Student: The target is a bacterial DUF488 domain-containing protein: MDLFTIGFTQTSAEEFFESLKKNHIKTLIDVRLNNSSQLAGYAKKNDLKYFLKALCDIHYVHILDLAPTKEMLDQFKKQKNMSWIEYEQSYLNLIDNRKIEKKLSPELFENGCLLCSEKKPHHCHRRVLAEYLNEKWGDIRIKHL

The starting minibinder is: NEKEEAIEEIIERTIRFMIKDLRMLRRLGAPEEAYRRILRGAEEAFINELKENDLMDDEDEIKRIFSKMLLYVLYVVFN

Co-folded model of the target and the binder:
Amino acid sequence: MDLFTIGFTQTSAEEFFESLKKNHIKTLIDVRLNNSSQLAGYAKKNDLKYFLKALCDIHYVHILDLAPTKEMLDQFKKQKNMSWIEYEQSYLNLIDNRKIEKKLSPELFENGCLLCSEKKPHHCHRRVLAEYLNEKWGDIRIKHL
Amino acid sequence: NEKEEAIEEIIERTIRFMIKDLRMLRRLGAPEEAYRRILRGAEEAFINELKENDLMDDEDEIKRIFSKMLLYVLYVVFN
């Protein structure tokens, strides 16, 4: 199955939604800890859900079990007490302990797209999550938008 | 000098994005609510970017500039 990821680049809303439509995304899966405050005007929680339905016919879901904890984010981003490798391992431990691959159905992720705030996937939990799901379920083709 | 160049760059980019966004909404036959949300979001982002970068502080002045930008954008998209 195809699983996509996307972040916020400094681009128009048109470019963001056209990217999702071009790839036939069924569900945008928001894995951010906080989806209520963003600099991109279309990325606020109720506006994002509205645009996805009204413009794209894409289902929106916010899954907190897939988000990092506040403590992890603070240590990595604010306090800078963690390297990326330490943060990645902590996130892997977190989602493994939460048993997310046993709680969530693979069908949710079929033509799904993981959303987080980072521009690039390489230092973002959306990439780590996609790779974790592929390891657990197999047969996932990961595409970063 | 540097402030003025940064402000002009933000204005130009905001106009470019608004044109793309409104052309998308027009192409899709989007309802009025979609237009209201896009424009409110663009204004908020414009205000926040200028204030957070210490480029402008007077919200009323920023909104007046945005209104002029919007008039130009509406002319370009619908004419």
């Amino acid at each position: 199955m195809d699983l996509f990821t996307i972040g916020f680049t400094q681009t128009s809303a048109e470019e963001f939604f056209e990217s999702l439509k071009k790839n036939h995304i069924k569900t945008l899966i928001d894995v951010r800890l906080n989806n209520s405050s963003q600099l991109a005007g279309y990325a606020k929680k109720n506006d994002l859900k509205y645009f996805l339905k009204a413009l794209c016919d894409i289902h929106y879901v916010h899954i907190l079990d897939l988000a990092p904890t506040k403590e992890m984010l603070d240590q990595f981003k604010k306090q800078k007490n963690m390297s990326w490798i330490e943060y990645e391992q902590s996130y892997l431990n977190l989602i493994d302990n939460r048993k997310i691959e046993k709680k969530l159905s693979p069908e949710l992720f079929e033509n799904g797209c993981l959303l987080c705030s980072e521009k690039k996937p390489h230092h973002c939990h959306r990439r780590v999550l996609a790779e974790y799901l592929n390891e657990k379920w197999g047969d996932i083709r990961i595409k970063h938008l | 000098n540097e402030k003025e160049e940064a402000i002009e760059e933000i204005i130009e980019r905001t106009i470019r994005f608004m044109i793309k966004d409104l052309r998308m909404l027009r192409r899709l036959g989007a309802p009025e609510e979609a237009y209201r949300r896009i424009l409110r979001g663009a204004e908020e982002a414009f205000i926040n970017e200028l204030k957070e970068n210490d480029l402008m502080d007077d919200e009323d002045e920023i909104k007046r500039i945005f209104s002029k930008m919007l008039l130009y954008v509406l002319y370009v998209v619908f004419n």

Where do they meet?

Tutor: Binder helix 1 lies along target Q10 to E15 and reaches L55. Helix 2 covers the target's aromatic Y50 and F51 and charged K44 and D47. All structures and rankings here are computed predictions, not measurements.

Student: In helix 2, A34 contacts target Y50, including through a backbone hydrogen bond, and E44 salt-bridges target K44. What about A34→D with E44→D?

Tutor: That mutant ranks far lower, with no reliable binding pose. Charge beside the ring may be costly, or the shorter acid may miss its partner.

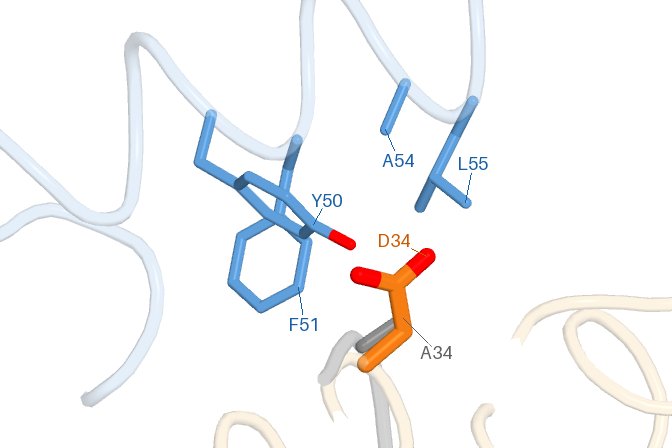
A34→D near target Y50 and F51, with old side chains gray, new ones orange and target residues blue. Dashes in these pictures mark polar contacts in a single prediction; only those that persist from model to model count as bonds in the text.

Student: E33→D and I38→V? Those positions touch target Y50 and F51, respectively.

Tutor: Far inferior by the score. D33 hydrogen-bonds to target Y50 and V38 meets target A43 and F51, but the binder shifts, its F17 leaving the target's Q10–S12 loop. Shorter side chains may seat it differently.

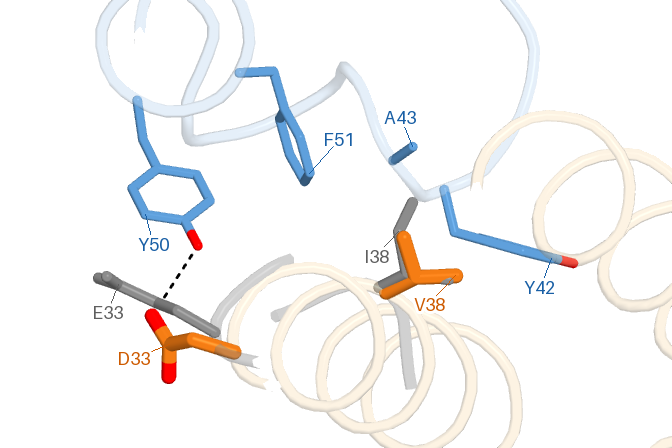
E33→D and I38→V with target Y42, A43, Y50 and F51.

Student: In helix 1, D21 hydrogen-bonds to the backbone of target A13 and E14, and M24 touches that E14. What of D21→F with M24→H?

Tutor: It ranks much lower. F21 contacts target A13, F17 and F51, H24 meets target E14 and E18, and the binder slides off the loop. Ring packing probably cannot replace aspartate's hydrogen bonds.

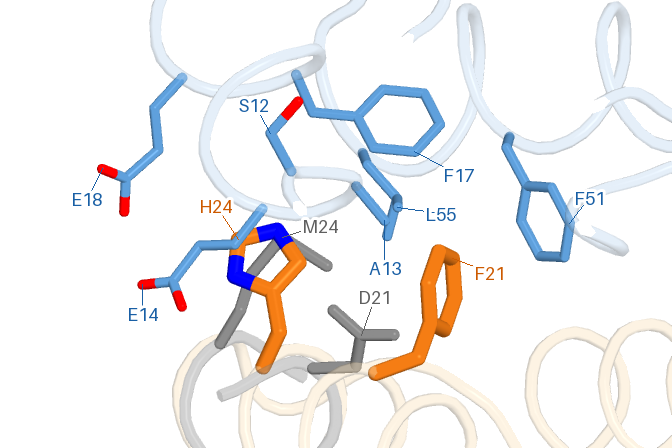
D21→F and M24→H with target A13, E14, F17 and E18.

Student: R13 rests on target Q10. Suppose R13→K accompanies A34→E, beside target Y50?

Tutor: Far inferior, with no dependable placement. A second acid at 34 hints that charge fits poorly there, though neither is tested alone.

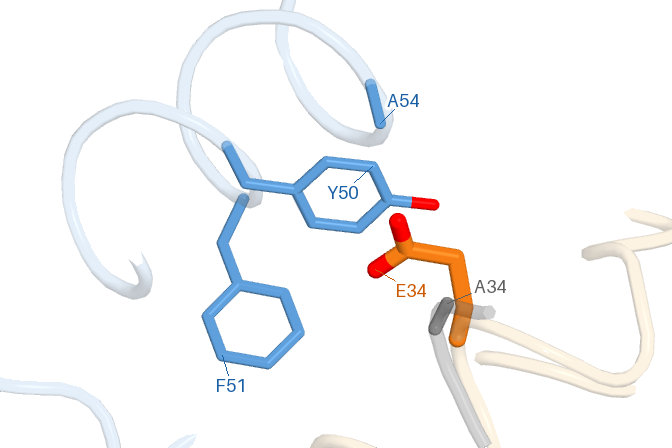
A34→E near target Y50, F51 and A54.

Student: D21→H, R27→M and E33→Q? Besides the backbone and Y50 partners, that changes R27, which grazes target E14 and E18.

Tutor: The rank falls steeply and the pose is uncertain. Losing D21's hydrogen bonds is one plausible cause.

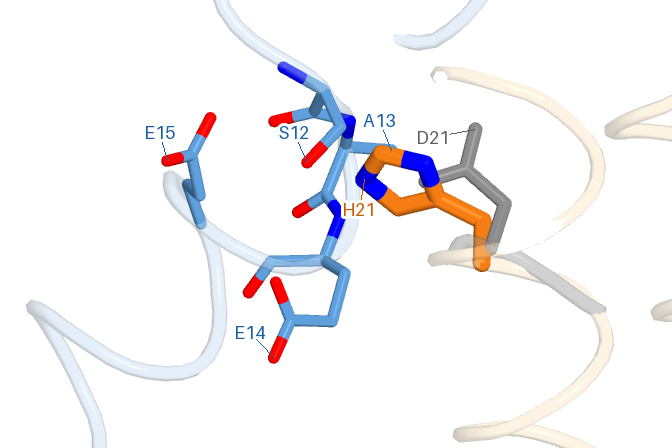
D21→H beside target S12 to E15.

Student: R37 salt-bridges target D47 and lies against Y50 and F51, while binder G41 skims target G41. How about R37→W with G41→N?

Tutor: Much lower, without a convincing pose. Tryptophan forfeits the charge pair, and asparagine may crowd the target loop.

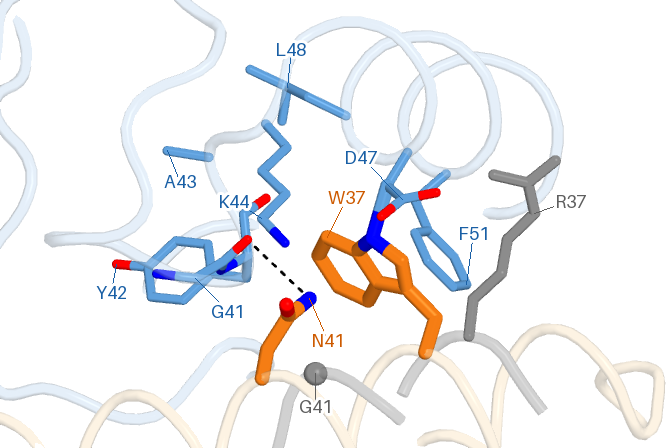
R37→W and G41→N with target G41, D47 and F51.

Student: And I38→L, against target F51, with A45→E, which brushes target L39?

Tutor: This ranks higher and becomes the parent for subsequent swaps. L38 still meets target F51, while E45 only grazes target L39 to G41. Leucine may fit better, but the contacts don't explain the gain.

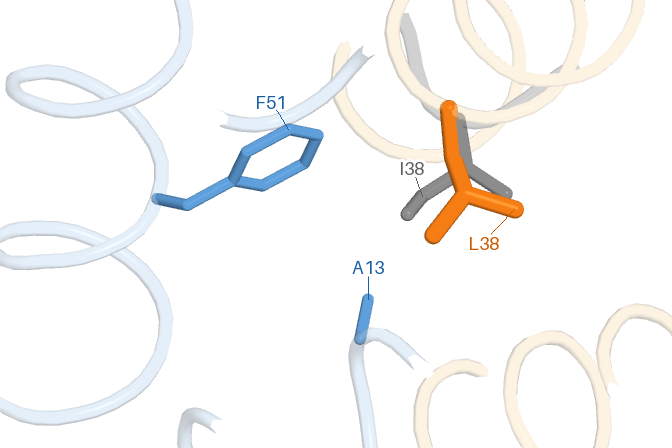
I38→L with target A13 and F51.

Student: Binder F17 covers target Q10–S12, K20 touches target S12 and pairs with E15, and M24 meets target E14. What do F17→T, K20→N and M24→K do?

Tutor: They rank far below the parent, and no trustworthy pose emerges. Stripping hydrophobic surface and a salt bridge probably loosens helix 1.

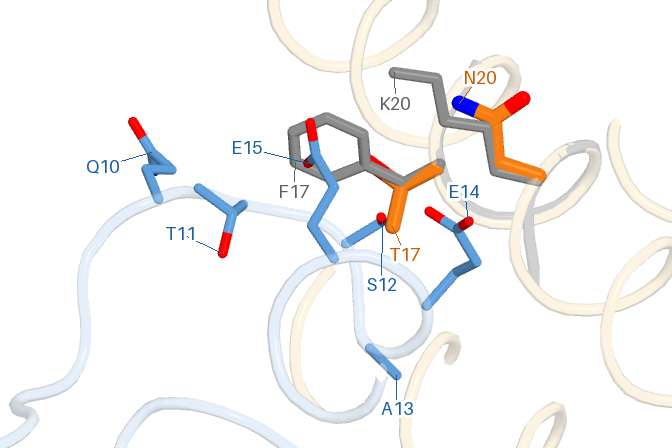
F17→T and K20→N beside target Q10 to E15.

Student: What about F17→Y at that loop, with L38→I on target F51?

Tutor: Inferior by the score. I38 keeps its partner, but Y17 finds no stable contact. The hydroxyl may not suit the loop, though restoring isoleucine could also contribute.

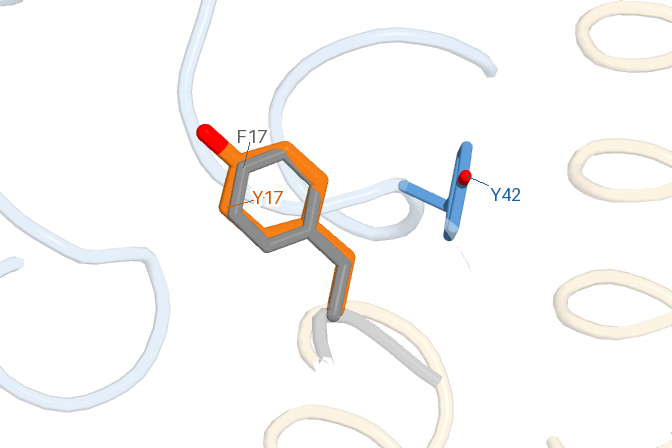
F17→Y with target Y42.

Student: L28 touches target L55, and E32 has no consistent partner. How do L28→Y and E32→D fare?

Tutor: They are superior by the score, and both carry forward. Y28 retains target L55, adds packing against K21 and hydrogen-bonds to E18. Binder M24 also gains target A13 and F17. Since D32 remains unengaged, tyrosine's ring and polar tip are the likelier explanation.

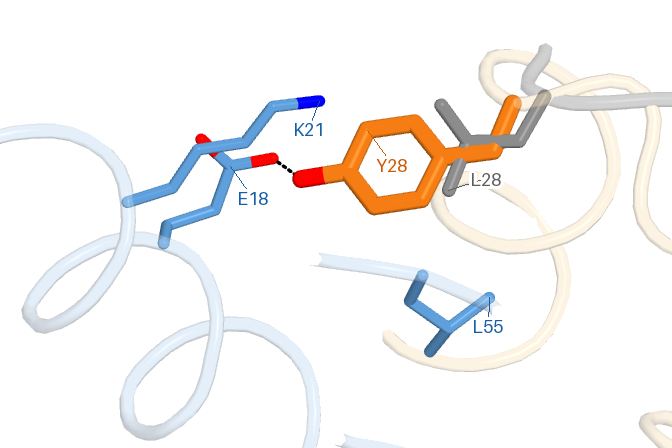
L28→Y with target E18, K21 and L55.

Student: D21→H with R37→S, changing the partners of the target backbone and target D47?

Tutor: Far lower, with placement unresolved. Each helix probably loses a polar anchor.

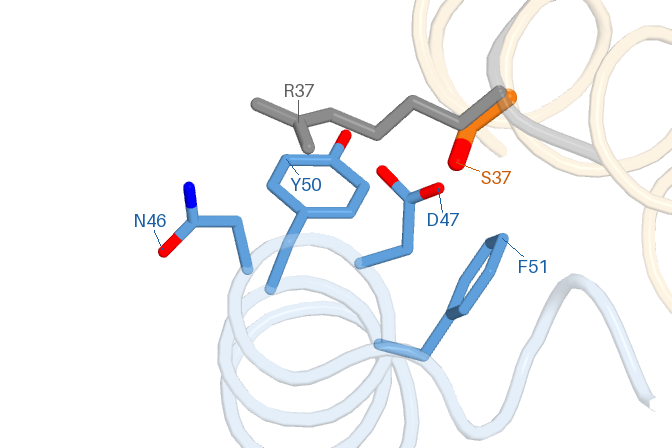
R37→S near target D47, Y50 and F51.

Student: Loop residue A30 grazes target L55, N48 in helix 2 meets target L39, and L71 in helix 3 has no steady contact. What of A30→Q, N48→E and L71→K?

Tutor: The mutant ranks higher and is the new parent. Q30 and M24 now lie against target L55, E48 keeps target L39, and K71 stays unengaged. Y28 adds a hydrogen bond to target K21, although binder K20 loses its salt bridge. Fuller coverage of L55 may help, but no swap is isolated.

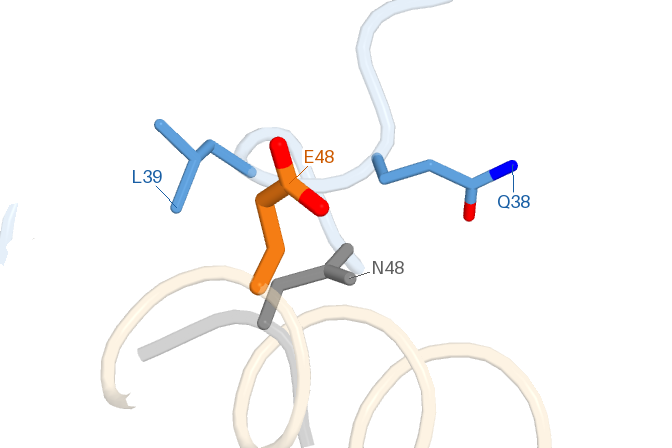
N48→E with target Q38 and L39.

Student: D21→Y at the target backbone, plus L38→K at target F51?

Tutor: Greatly inferior, with no credible pose. Tyrosine likely breaks the backbone bonds, while lysine brings charge into a hydrophobic contact.

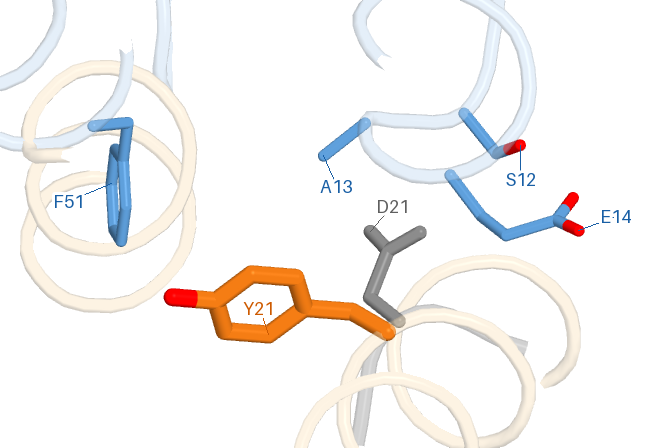
D21→Y near target S12, A13, E14 and F51.

Student: R37 and R40 both pair with target D47, and E48 touches target L39. What happens with R37→S, R40→K and E48→L?

Tutor: The rank drops sharply. S37 hydrogen-bonds to target D47, but K40 disengages and L48 scarcely reaches target L39. The binder shifts, and its E33 and A34 leave target Y50. Serine apparently cannot match arginine's reach and charge.

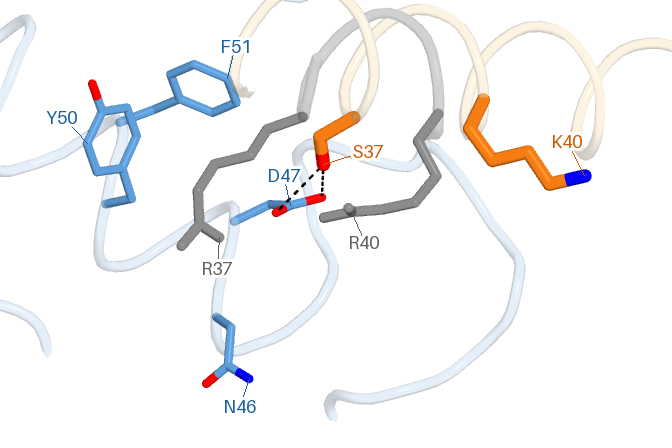
R37→S and R40→K with target D47, Y50 and F51.

Student: And R37→H with E44→K, at the bridges to target D47 and K44?

Tutor: Far below the parent, with no settled pose. Histidine is shorter and mostly neutral, and the new lysine would face a like charge.

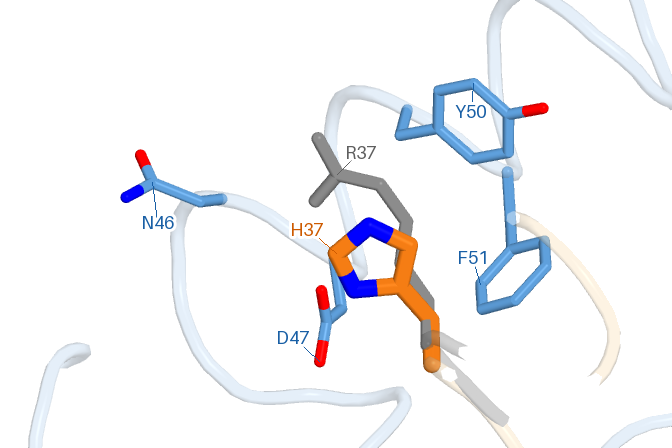
R37→H near target D47, Y50 and F51.

Student: M24 now touches target A13, E14 and L55. What about M24→L, with E48→D beside target L39?

Tutor: Much inferior by the score. The binder docks differently, with L24 on target I85 and D48 lacking steady contact. The original fit may need methionine's flexibility or glutamate's length.

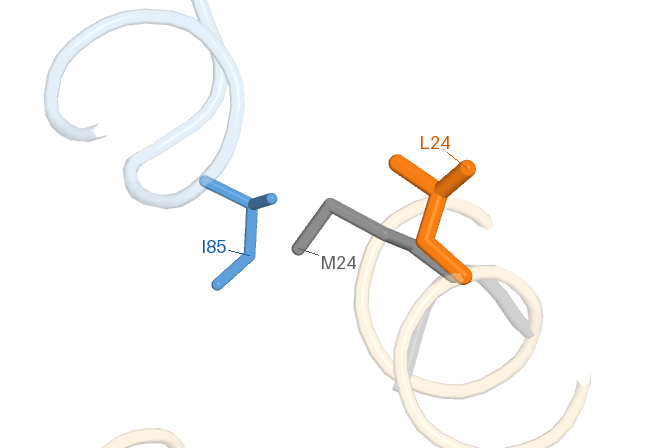
M24→L with target I85.

Student: E33→K and L38→R, at target Y50 and F51?

Tutor: They rank far lower, leaving the pose undetermined. Burying arginine against F51 seems the likelier problem.

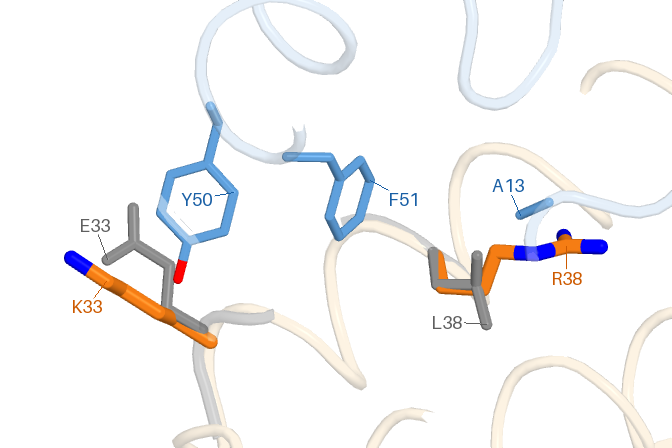
L38→R and E33→K near target A13, Y50 and F51.

Student: Binder F17 covers the target loop, K20 now only brushes target S12 and E14, and Q30 meets target L55. What about F17→Q, K20→N and Q30→Y?

Tutor: Far inferior, with no reliable arrangement. Losing phenylalanine's packing may matter, or tyrosine may be too bulky at 30.

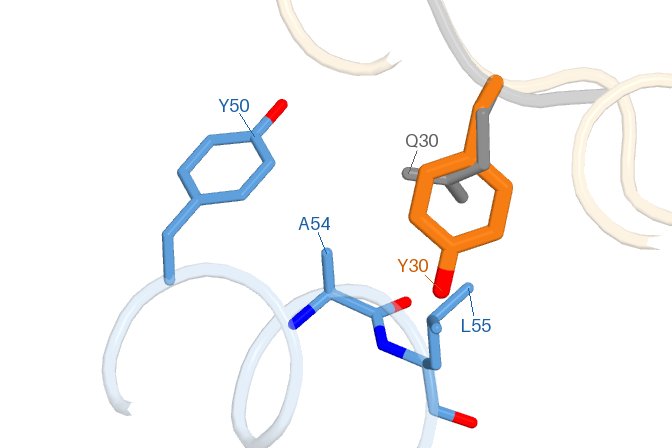
Q30→Y near target Y50, A54 and L55.

Student: Which design ranks highest overall?

Tutor: The one carrying L28→Y, A30→Q, E32→D, I38→L, A45→E, N48→E and L71→K. It ranks far above the start, with a confidently predicted interface: NEKEEAIEEIIERTIRFMIKDLRMLRRYGQPDEAYRRLLRGAEEEFIEELKENDLMDDEDEIKRIFSKMLKYVLYVVFN

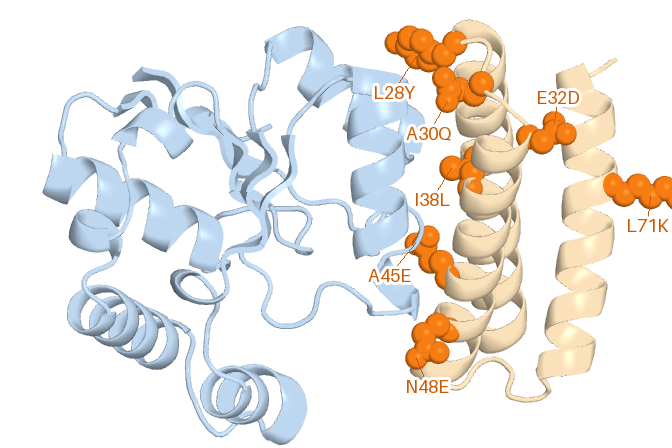
The final complex, with target pale blue, binder pale orange and changed side chains as orange spheres.

Student: So what does this target want?

Tutor: On binder helix 1, the predictions favor phenylalanine at 17 against the target loop, aspartate at 21 for backbone hydrogen bonds, and M24, Y28 and the neighboring Q30 around target L55. On helix 2, they favor small, neutral A34 at target Y50, leucine at 38 on target F51, arginines at 37 and 40 for target D47, and glutamate at 44 for target K44. They disfavor charge at 34 or 38 and replacing binder F17, D21 or R37. Because the swaps come in groups, each preference remains an inference.